Biochemist: The target is an ImmA/IrrE family metallo-endopeptidase from Mobiluncus: MVQQLLETQFNNFRGHRLQALAEMEAITVTELAKELDVSQPGLSRIINGDLALSAELALRAANKFDLPIQFFMVGPRIQEMVSVTWRKRASSSSREDRKYTRLYDEAARLWREASRRSGYRTQNLPNPDQYDNDVEDVAAAVRKLDGLDKNAPIRNMVRLAERLGIGVITQLDPDCMDDSKHSGISRPTKYEDRPLVCCVPKLEGAAQRFTIAHELAHLIFDLDLPIQLKSTDVQEKRAFEFAGALLAPQCAMRKNIDEATPLSRFLRLKATYGISIGALVKRAASLGLISRQRERSLHIQISSRGWRNHEPVEVPTETPQLLAQAAKIVWPENTASTASKDTGVKAQQIAFWTGHPHPQPRKNNVIPFHVPPENAGNSVIG

The starting minibinder is: MSEESERKVQYFLRRLERVINSPLSLKEKGKREAAILNEAMRKLNREEIKALFDLYEEFIESQ

A model of the two together, with the target as the first chain:
């Protein structure tokens, strides 16, 4: 009897996906139980695997949250067992952290399948051991892989990452409007040859470029770390330094900056290299091109002009191409809906991340007894 | 660089020069400088932006 129930569970829908749903929606298991009209203890047992997830409950959840039924068939992934790395801000909540981690895992599964099945290359990042983990040498190696002259600006940071086999999403959460809490997210692991890097909110161009470069550092240097990183950790400092070295190459900075270099040159360098004035000042100090006293003086000048949060010299945002292109190749007809059924990812999220349309299902009329037209249970098809 | 491009660069340069030469507070100058440069970044191409910074840096050095 018990063994037969366990075997039925393994052949059916996966209860742990109800936890994933709660995380994606930023609600508690108690709130989800209420939404699904089930007891919280019963839902918890289904999540833990003590009770089977019935087809009836899976269909009810899929209808309620506009999911493909395949959402509840997604198995556990080794890549999800390693820590997420991100530039976590002090103001973030545990609920938000779980939401963004879950959205990332959904997006990463989509990217992994689209990249693999379209025949795109796997990641081609340098092994930092070959450079004695020297940030400058590793950044130079990445630039060389992309064919950049050692003084050349990176014209498109997103496309550089994509050419190296890295998936990019420049806004992971359509509902995140606050760029003060989270910047970027990845899962650096040796178990993933098709990694994904995301910006969580929409970022202005210089921050977007720096965030992508920062996450590349984690994919290079920080594989399989056992705990989440904090802004004061050595790994975060190294990632910051790497992003600066990648975007603002040492040779170019040595030619343009010394102790006497005025703030106006930093405006020009931002226009050329697409990296913030604050990051350029930090870069110059780390290279020993300016003293600590000069660094403080430049920060005072920036602050007195009101530029701390509103720097001059607008940098254009960049648009990823590869996920949308790969998805179109793999699922050429009704791309968002077909990918949703095949990957178990919410079709609305696929449409948002790729730009491939997904028609919204019509809302049911509350008056008639009749169930909506035949697509109610798979409204993600549109 | 075309005559049209040179006119666009000079338009932004004169606006920046007026801000630098104004009696405004440093904070007001900073705000106006930022607004002008942001508009320039949206409206000018790469060659025009280079030319603008060449001339603007020369102006700043002459002060």
């Amino acid at each position: 009897m018990v063994q037969q129930l366990l075997e039925t569970q393994f052949n059916n829908f996966r209860g742990h996906r109800l936890q994933a749903l709660a995380e994606m929606e930023a609600i508690t298991v108690t709130e989800l139980a209420k939404e699904l009209d089930v007891s919280q203890p019963g839902l918890s047992r289904i999540i833990n695997g003590d009770l089977a997830l019935s087809a009836e409950l899976a269909l009810r959840a899929a209808n309620k949250f506009d999911l493909p039924i395949q959402f509840f068939m997604v198995g556990p992934r080794i890549q999800e067992m390693v820590s997420v790395t991100w530039r976590k801000r002090a103001s973030s909540s545990s609920r938000e952290d779980r939401k963004y981690t879950r959205l990332y895992d959904e997006a990463a599964r989509l990217w992994r399948e689209a990249s693999r099945r379209s025949g795109y290359r796997t990641q081609n990042l340098p092994n930092p051991d070959q450079y004695d983990n020297d940030v400058e040498d590793v950044a130079a190696a990445v630039r060389k892989l992309d064919g950049l002259d050692k003084n050349a600006p990176i014209r498109n940071m997103v496309r550089l990452a994509e050419r190296l086999g890295i998936g990019v999403i420049t806004q992971l959460d359509p509902d995140c409007m606050d760029d003060s809490k989270h910047s970027g997210i990845s899962r650096p692991t040796k178990y993933e040859d098709r990694p994904l890097v995301c910006c969580v909110p929409k970022l202005e161009g210089a921050a977007q470029r720096f965030t992508i470069a920062h996450e590349l550092a984690h994919l290079i240097f920080d594989l399989d770390l056992p705990i989440q990183l904090k802004s004061t950790d050595v790994q975060e400092k190294r990632a910051f330094e790497f992003a600066g070295a990648l975007l603002a190459p040492q040779c170019a900075m040595r030619k343009n900056i010394d102790e006497a270099t005025p703030l106006s040159r930093f405006l020009r360098l931002k226009a050329t290299y697409g990296i913030s004035i604050g990051a350029l000042v930090k870069r110059a100090a780390s290279l020993g091109l300016i003293s600590r006293q000069r660094e403080r003086s430049l920060h005072i000048q920036i602050s007195s002009r009101g530029w701390r949060n509103h720097e001059p010299v607008e940098v254009p945002t960049e648009t990823p191409q590869l996920l949308a292109q790969a998805a179109k190749i793999v699922w050429p007809e009704n791309t968002a809906s077909t990918a949703s059924k095949d990957t178990g990812v919410k079709a609305q999220q696929i449409a948002f991340w790729t730009g491939h349309p997904h028609p919204q299902p019509r809302k049911n009329n509350v008056i008639p007894f009749h169930v909506p037209p035949e697509n109610a249970g798979n409204s993600v098809i549109g | 660089m075309s005559e049209e491009s040179e006119r666009k660069v000079q338009y932004f340069l004169r606006r920046l020069e007026r801000v630098i030469n104004s009696p405004l507070s440093l904070k007001e100058k900073g705000k106006r400088e930022a607004a002008i440069l942001n508009e320039a970044m949206r409206k000018l191409n790469r060659e025009e932006i280079k030319a603008l910074f060449d001339l603007y840096e020369e102006f700043i050095e002459s002060q």

Structural biologist: All the structures and effects we discuss come from computed predictions of the interface, not from measurements.

Biochemist: If we make E57W in the binder, do we lose affinity?

Structural biologist: Yes, predicted affinity falls sharply. Glu57, on binder helix 3, forms salt bridges with the target's Arg265 and Arg268. With tryptophan there, the binder has no reliable placement, probably because a bulky, neutral ring cannot pair with those positive charges.

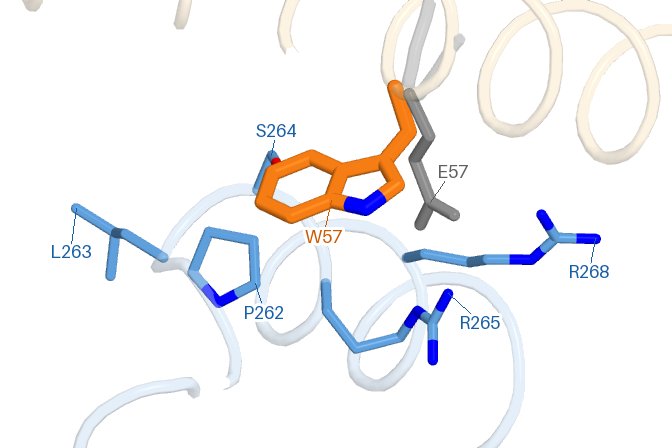
E57W is overlaid on the earlier pose near target Arg265 and Arg268, with the old side chain gray, the new one orange and target residues blue. Here and below, any dashes link polar atoms that lie close in one sampled model; the discussion ignores those that don't recur across predictions.

Biochemist: Pick the word for the R42K variant's binding: stronger or weaker?

Structural biologist: Weaker, as modelled. Arg42, on binder helix 2, lies against the target's Glu314 and forms a salt bridge with it. Lysine keeps the bridge, but both it and binder Met41 lack the original packing against Glu314. Positive charge alone seems insufficient; arginine's broad, flat tip may fit better.

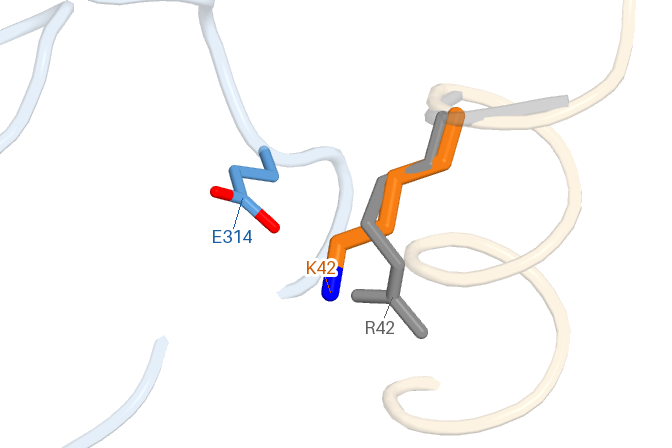
R42K is shown beside target Glu314.

Biochemist: Does L37N/K50E compromise binding relative to the current lead?

Structural biologist: Yes, predicted binding suffers badly. In the lead, Leu37 on helix 2 rests against target Pro312 and Val313, while Lys50 on helix 3 sits near the similarly charged target Arg268. The variant's pose is uncertain. Putting polar asparagine on a hydrophobic patch may outweigh any relief of repulsion, but I cannot separate the two substitutions.

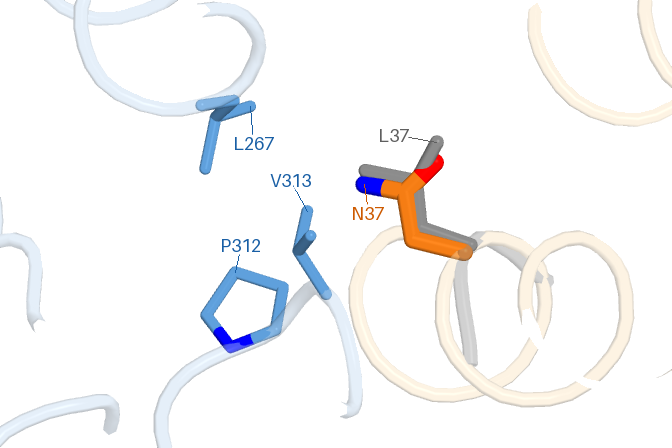
L37N is overlaid on the earlier pose with target Leu267, Pro312 and Val313.

Biochemist: Rate G30E: helps, hurts, or neutral?

Structural biologist: It hurts greatly in the prediction. The backbone of Gly30, on binder helix 2, hydrogen-bonds to target Trp307, and no convincing complex emerges with glutamate. Such a close approach probably leaves little room for a side chain.

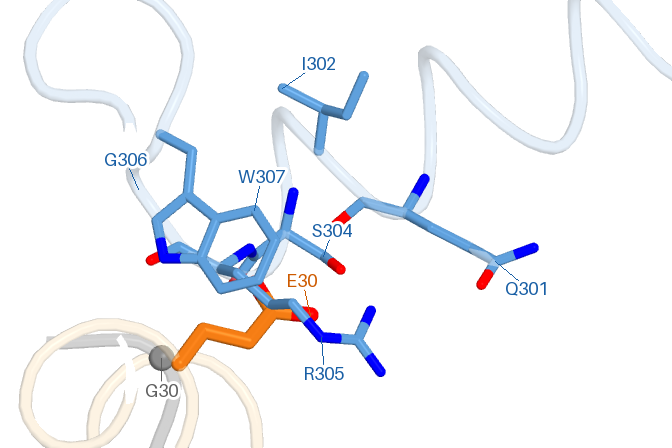
G30E is overlaid on the earlier pose near target Ser304, Arg305, Gly306 and Trp307.

Biochemist: If we make F53N/E57K, does affinity drop?

Structural biologist: Yes, computed affinity drops steeply. Phe53, on binder helix 3, nestles against target Leu267, Arg268 and Ala271. Asparagine removes that ring, while lysine puts a positive charge where binder Glu57 pairs with two target arginines. Either could explain why this variant cannot be placed reliably.

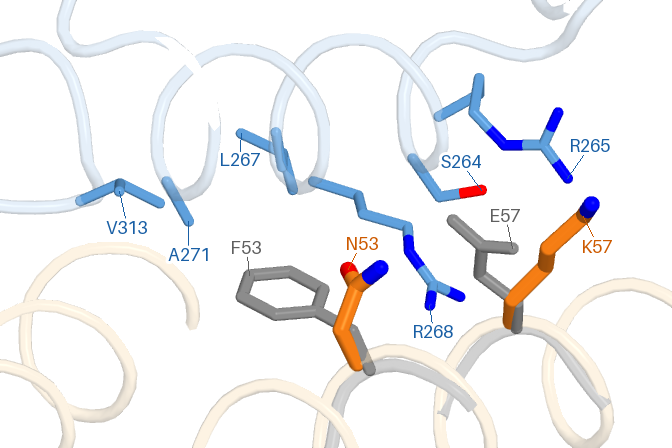
F53N/E57K is overlaid on the earlier pose near target Arg265, Leu267, Arg268 and Ala271.

Biochemist: Is binding stronger or weaker with R46S?

Structural biologist: Weaker, the prediction says. Arg46, on binder helix 3, touches target Arg155 despite their shared charge. Serine makes no lasting contact, and binder Leu37 loses its contact with target Pro312. The long side chain's packing may be worth more than the repulsion costs.

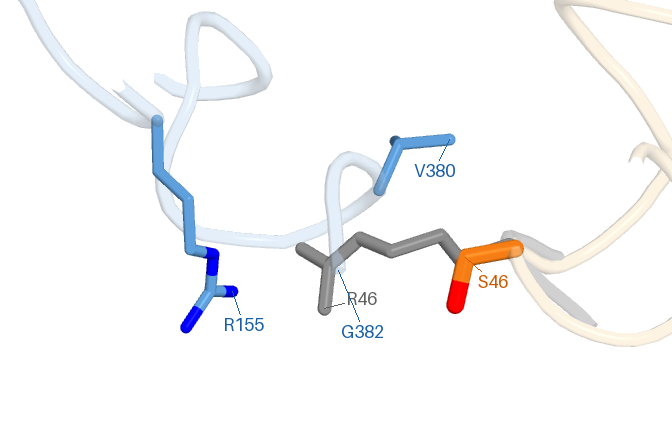
R46S is shown with target Arg155, Val380 and Gly382.

Biochemist: Does I20E/K50D compromise binding compared with the current lead?

Structural biologist: No, it is a large predicted improvement, and this variant replaces the starting design as the current lead. Binder position 20, on helix 1, has no persistent target contact before or after. At position 50, the positive charge beside target Arg268 disappears, and Asp50 makes a backbone hydrogen bond to that arginine. Better charge matching is a plausible reason, although neither substitution is tested alone.

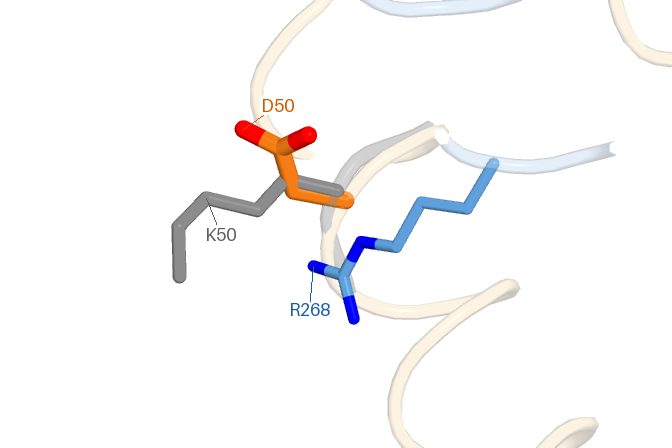
K50D is shown beside target Arg268.

Biochemist: How does F53P/D54E rate: helpful, harmful, or neutral?

Structural biologist: Very harmful to predicted binding. In the lead, Phe53 covers the target patch around Leu267, and its helix 3 neighbour Asp54 forms a salt bridge with target Arg268. The variant finds no dependable pose. Proline removes the aromatic ring and tends to disrupt helices, while glutamate keeps the charge but extends its reach. I suspect proline, though both may contribute.

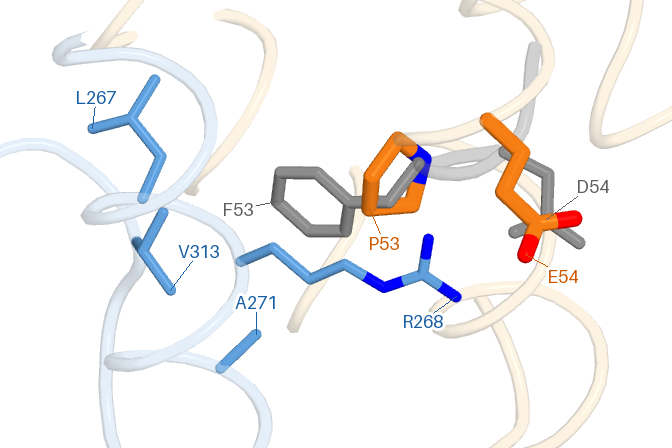
F53P/D54E is overlaid on the earlier pose with target Leu267, Arg268, Ala271 and Val313.

Biochemist: Do we lose affinity with R42Y?

Structural biologist: Yes, expected affinity falls a long way. Tyrosine gives up arginine's packing and salt bridge with target Glu314 and finds no stable partner. Binder Glu33 also stops resting on target Trp307, as does binder Glu57 on target Arg268. New salt bridges from binder Glu20 and Glu33 to target Arg305 apparently cannot compensate.

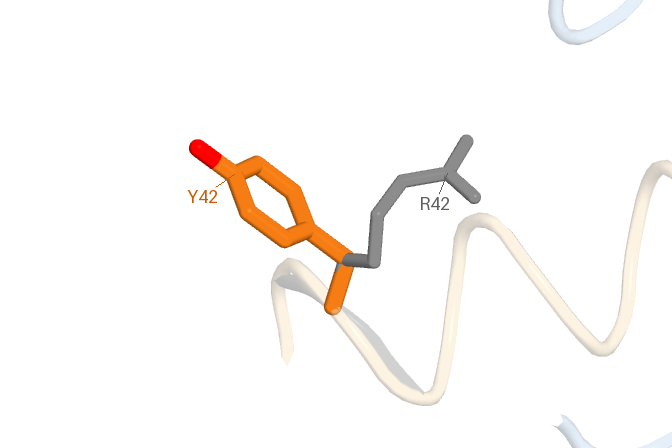
R42Y is shown with the earlier binder overlaid on the new pose.

Biochemist: Which describes binding with R46Q, stronger or weaker?

Structural biologist: Weaker, by prediction. Glutamine removes the like-charge pairing with target Arg155, but also the packing against it, and holds on to nothing else. As with serine, the lost contact seems to matter more than the relieved repulsion.

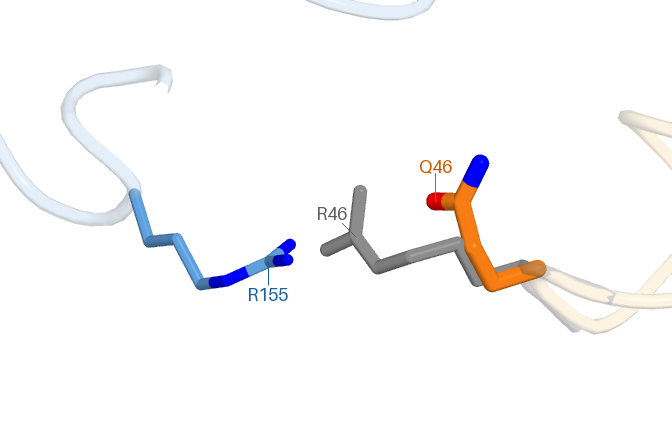
R46Q is shown beside target Arg155.

Biochemist: Does R46E/F53L compromise binding relative to the current lead?

Structural biologist: Yes, modelled binding is far poorer. Glutamate at binder position 46 could in principle attract target Arg155, and leucine keeps position 53 hydrophobic, yet the complex is too uncertain to show either contact. Leucine may cover the patch around target Leu267 less well, or losing Arg46 may be costly, or both.

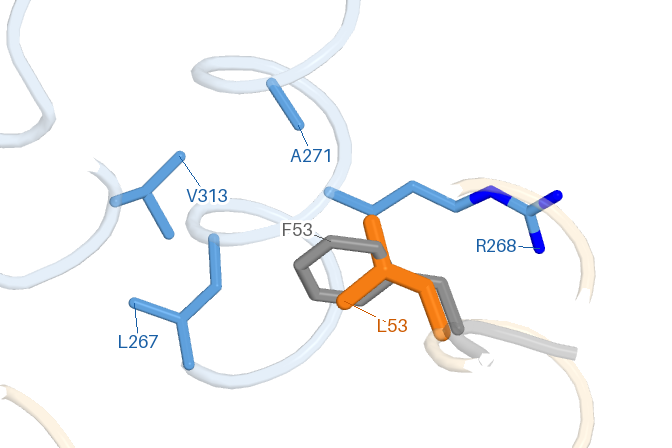
F53L is overlaid on the earlier pose with target Leu267, Arg268, Ala271 and Val313.

Biochemist: Rate L13F: helps, hurts, or neutral?

Structural biologist: It helps predicted binding, and joins I20E/K50D in the current lead. Neither leucine nor phenylalanine at this helix 1 position consistently touches the target. Elsewhere, binder Asp50 gains a salt bridge with target Arg268, while binder Glu33 loses its packing against target Trp307. The larger ring might adjust how the helices sit together, but the contacts do not establish the cause.

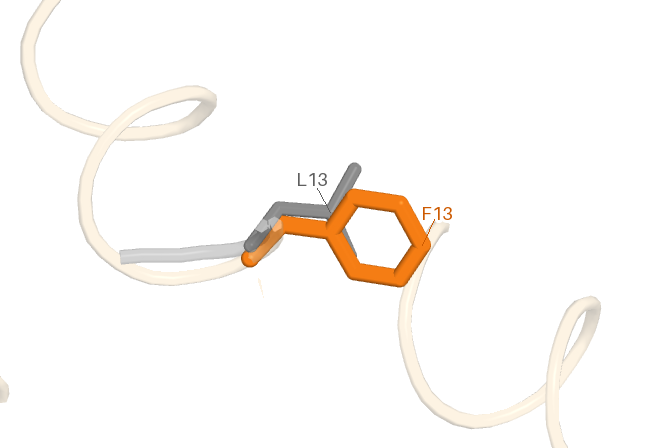
The binder's L13F substitution is shown in close-up.

Biochemist: If we make F53M, do we lose affinity?

Structural biologist: Yes, predicted affinity falls heavily. Phenylalanine fits against target Leu267, Arg268 and Ala271, whereas methionine yields no trustworthy arrangement. Since this substitution stands alone, it suggests that a flexible hydrophobic chain cannot replace the flat, rigid ring.

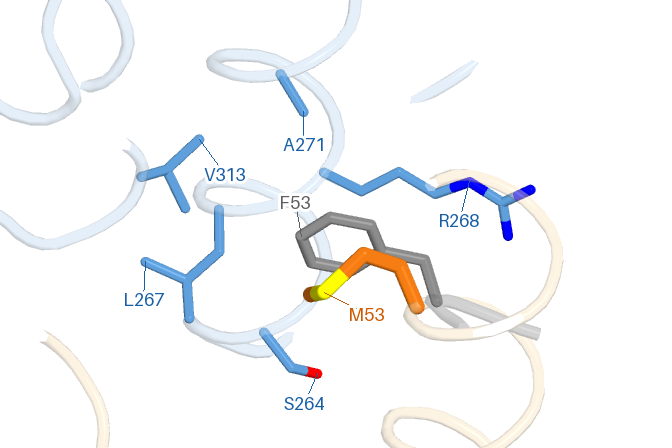
F53M is overlaid on the earlier pose near target Leu267, Arg268 and Ala271.

Biochemist: Which design comes out best overall?

Structural biologist: The L13F/I20E/K50D variant, predicted to bind far better than the start: MSEESERKVQYFFRRLERVENSPLSLKEKGKREAAILNEAMRKLNREEIDALFDLYEEFIESQ

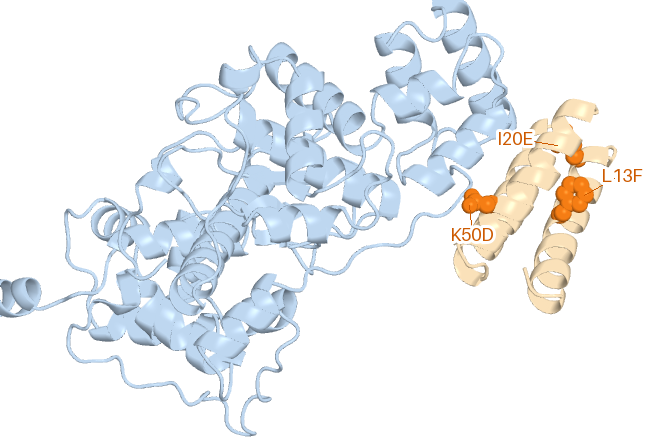
The final complex shows the target in pale blue and the binder in pale orange, with the L13F/I20E/K50D side chains as orange spheres.

Biochemist: So what does this target want from a binder?

Structural biologist: On binder helix 3, the predictions favor phenylalanine at 53, surrounded by acids: Asp50, Asp54 and Glu57 all pair with target Arg268, and Glu57 also reaches target Arg265.

On binder helix 2, they favor tiny Gly30 beside target Trp307, and hydrophobic Ala34, Leu37 and Met41 along the target loop from Pro312 to Glu314. Binder Asn38 hydrogen-bonds to that loop's backbone, and Arg42 pairs with its Glu314. In the final model, binder Glu20 and Glu33 also bridge to target Arg305, while Phe13 appears to help indirectly.

The predictions argue against crowding position 30, removing the ring at 53 or the acid at 57, and replacing Arg42, even with lysine. They also favor keeping Arg46 despite the nearby target Arg155, so check what a residue touches before removing an apparent charge clash.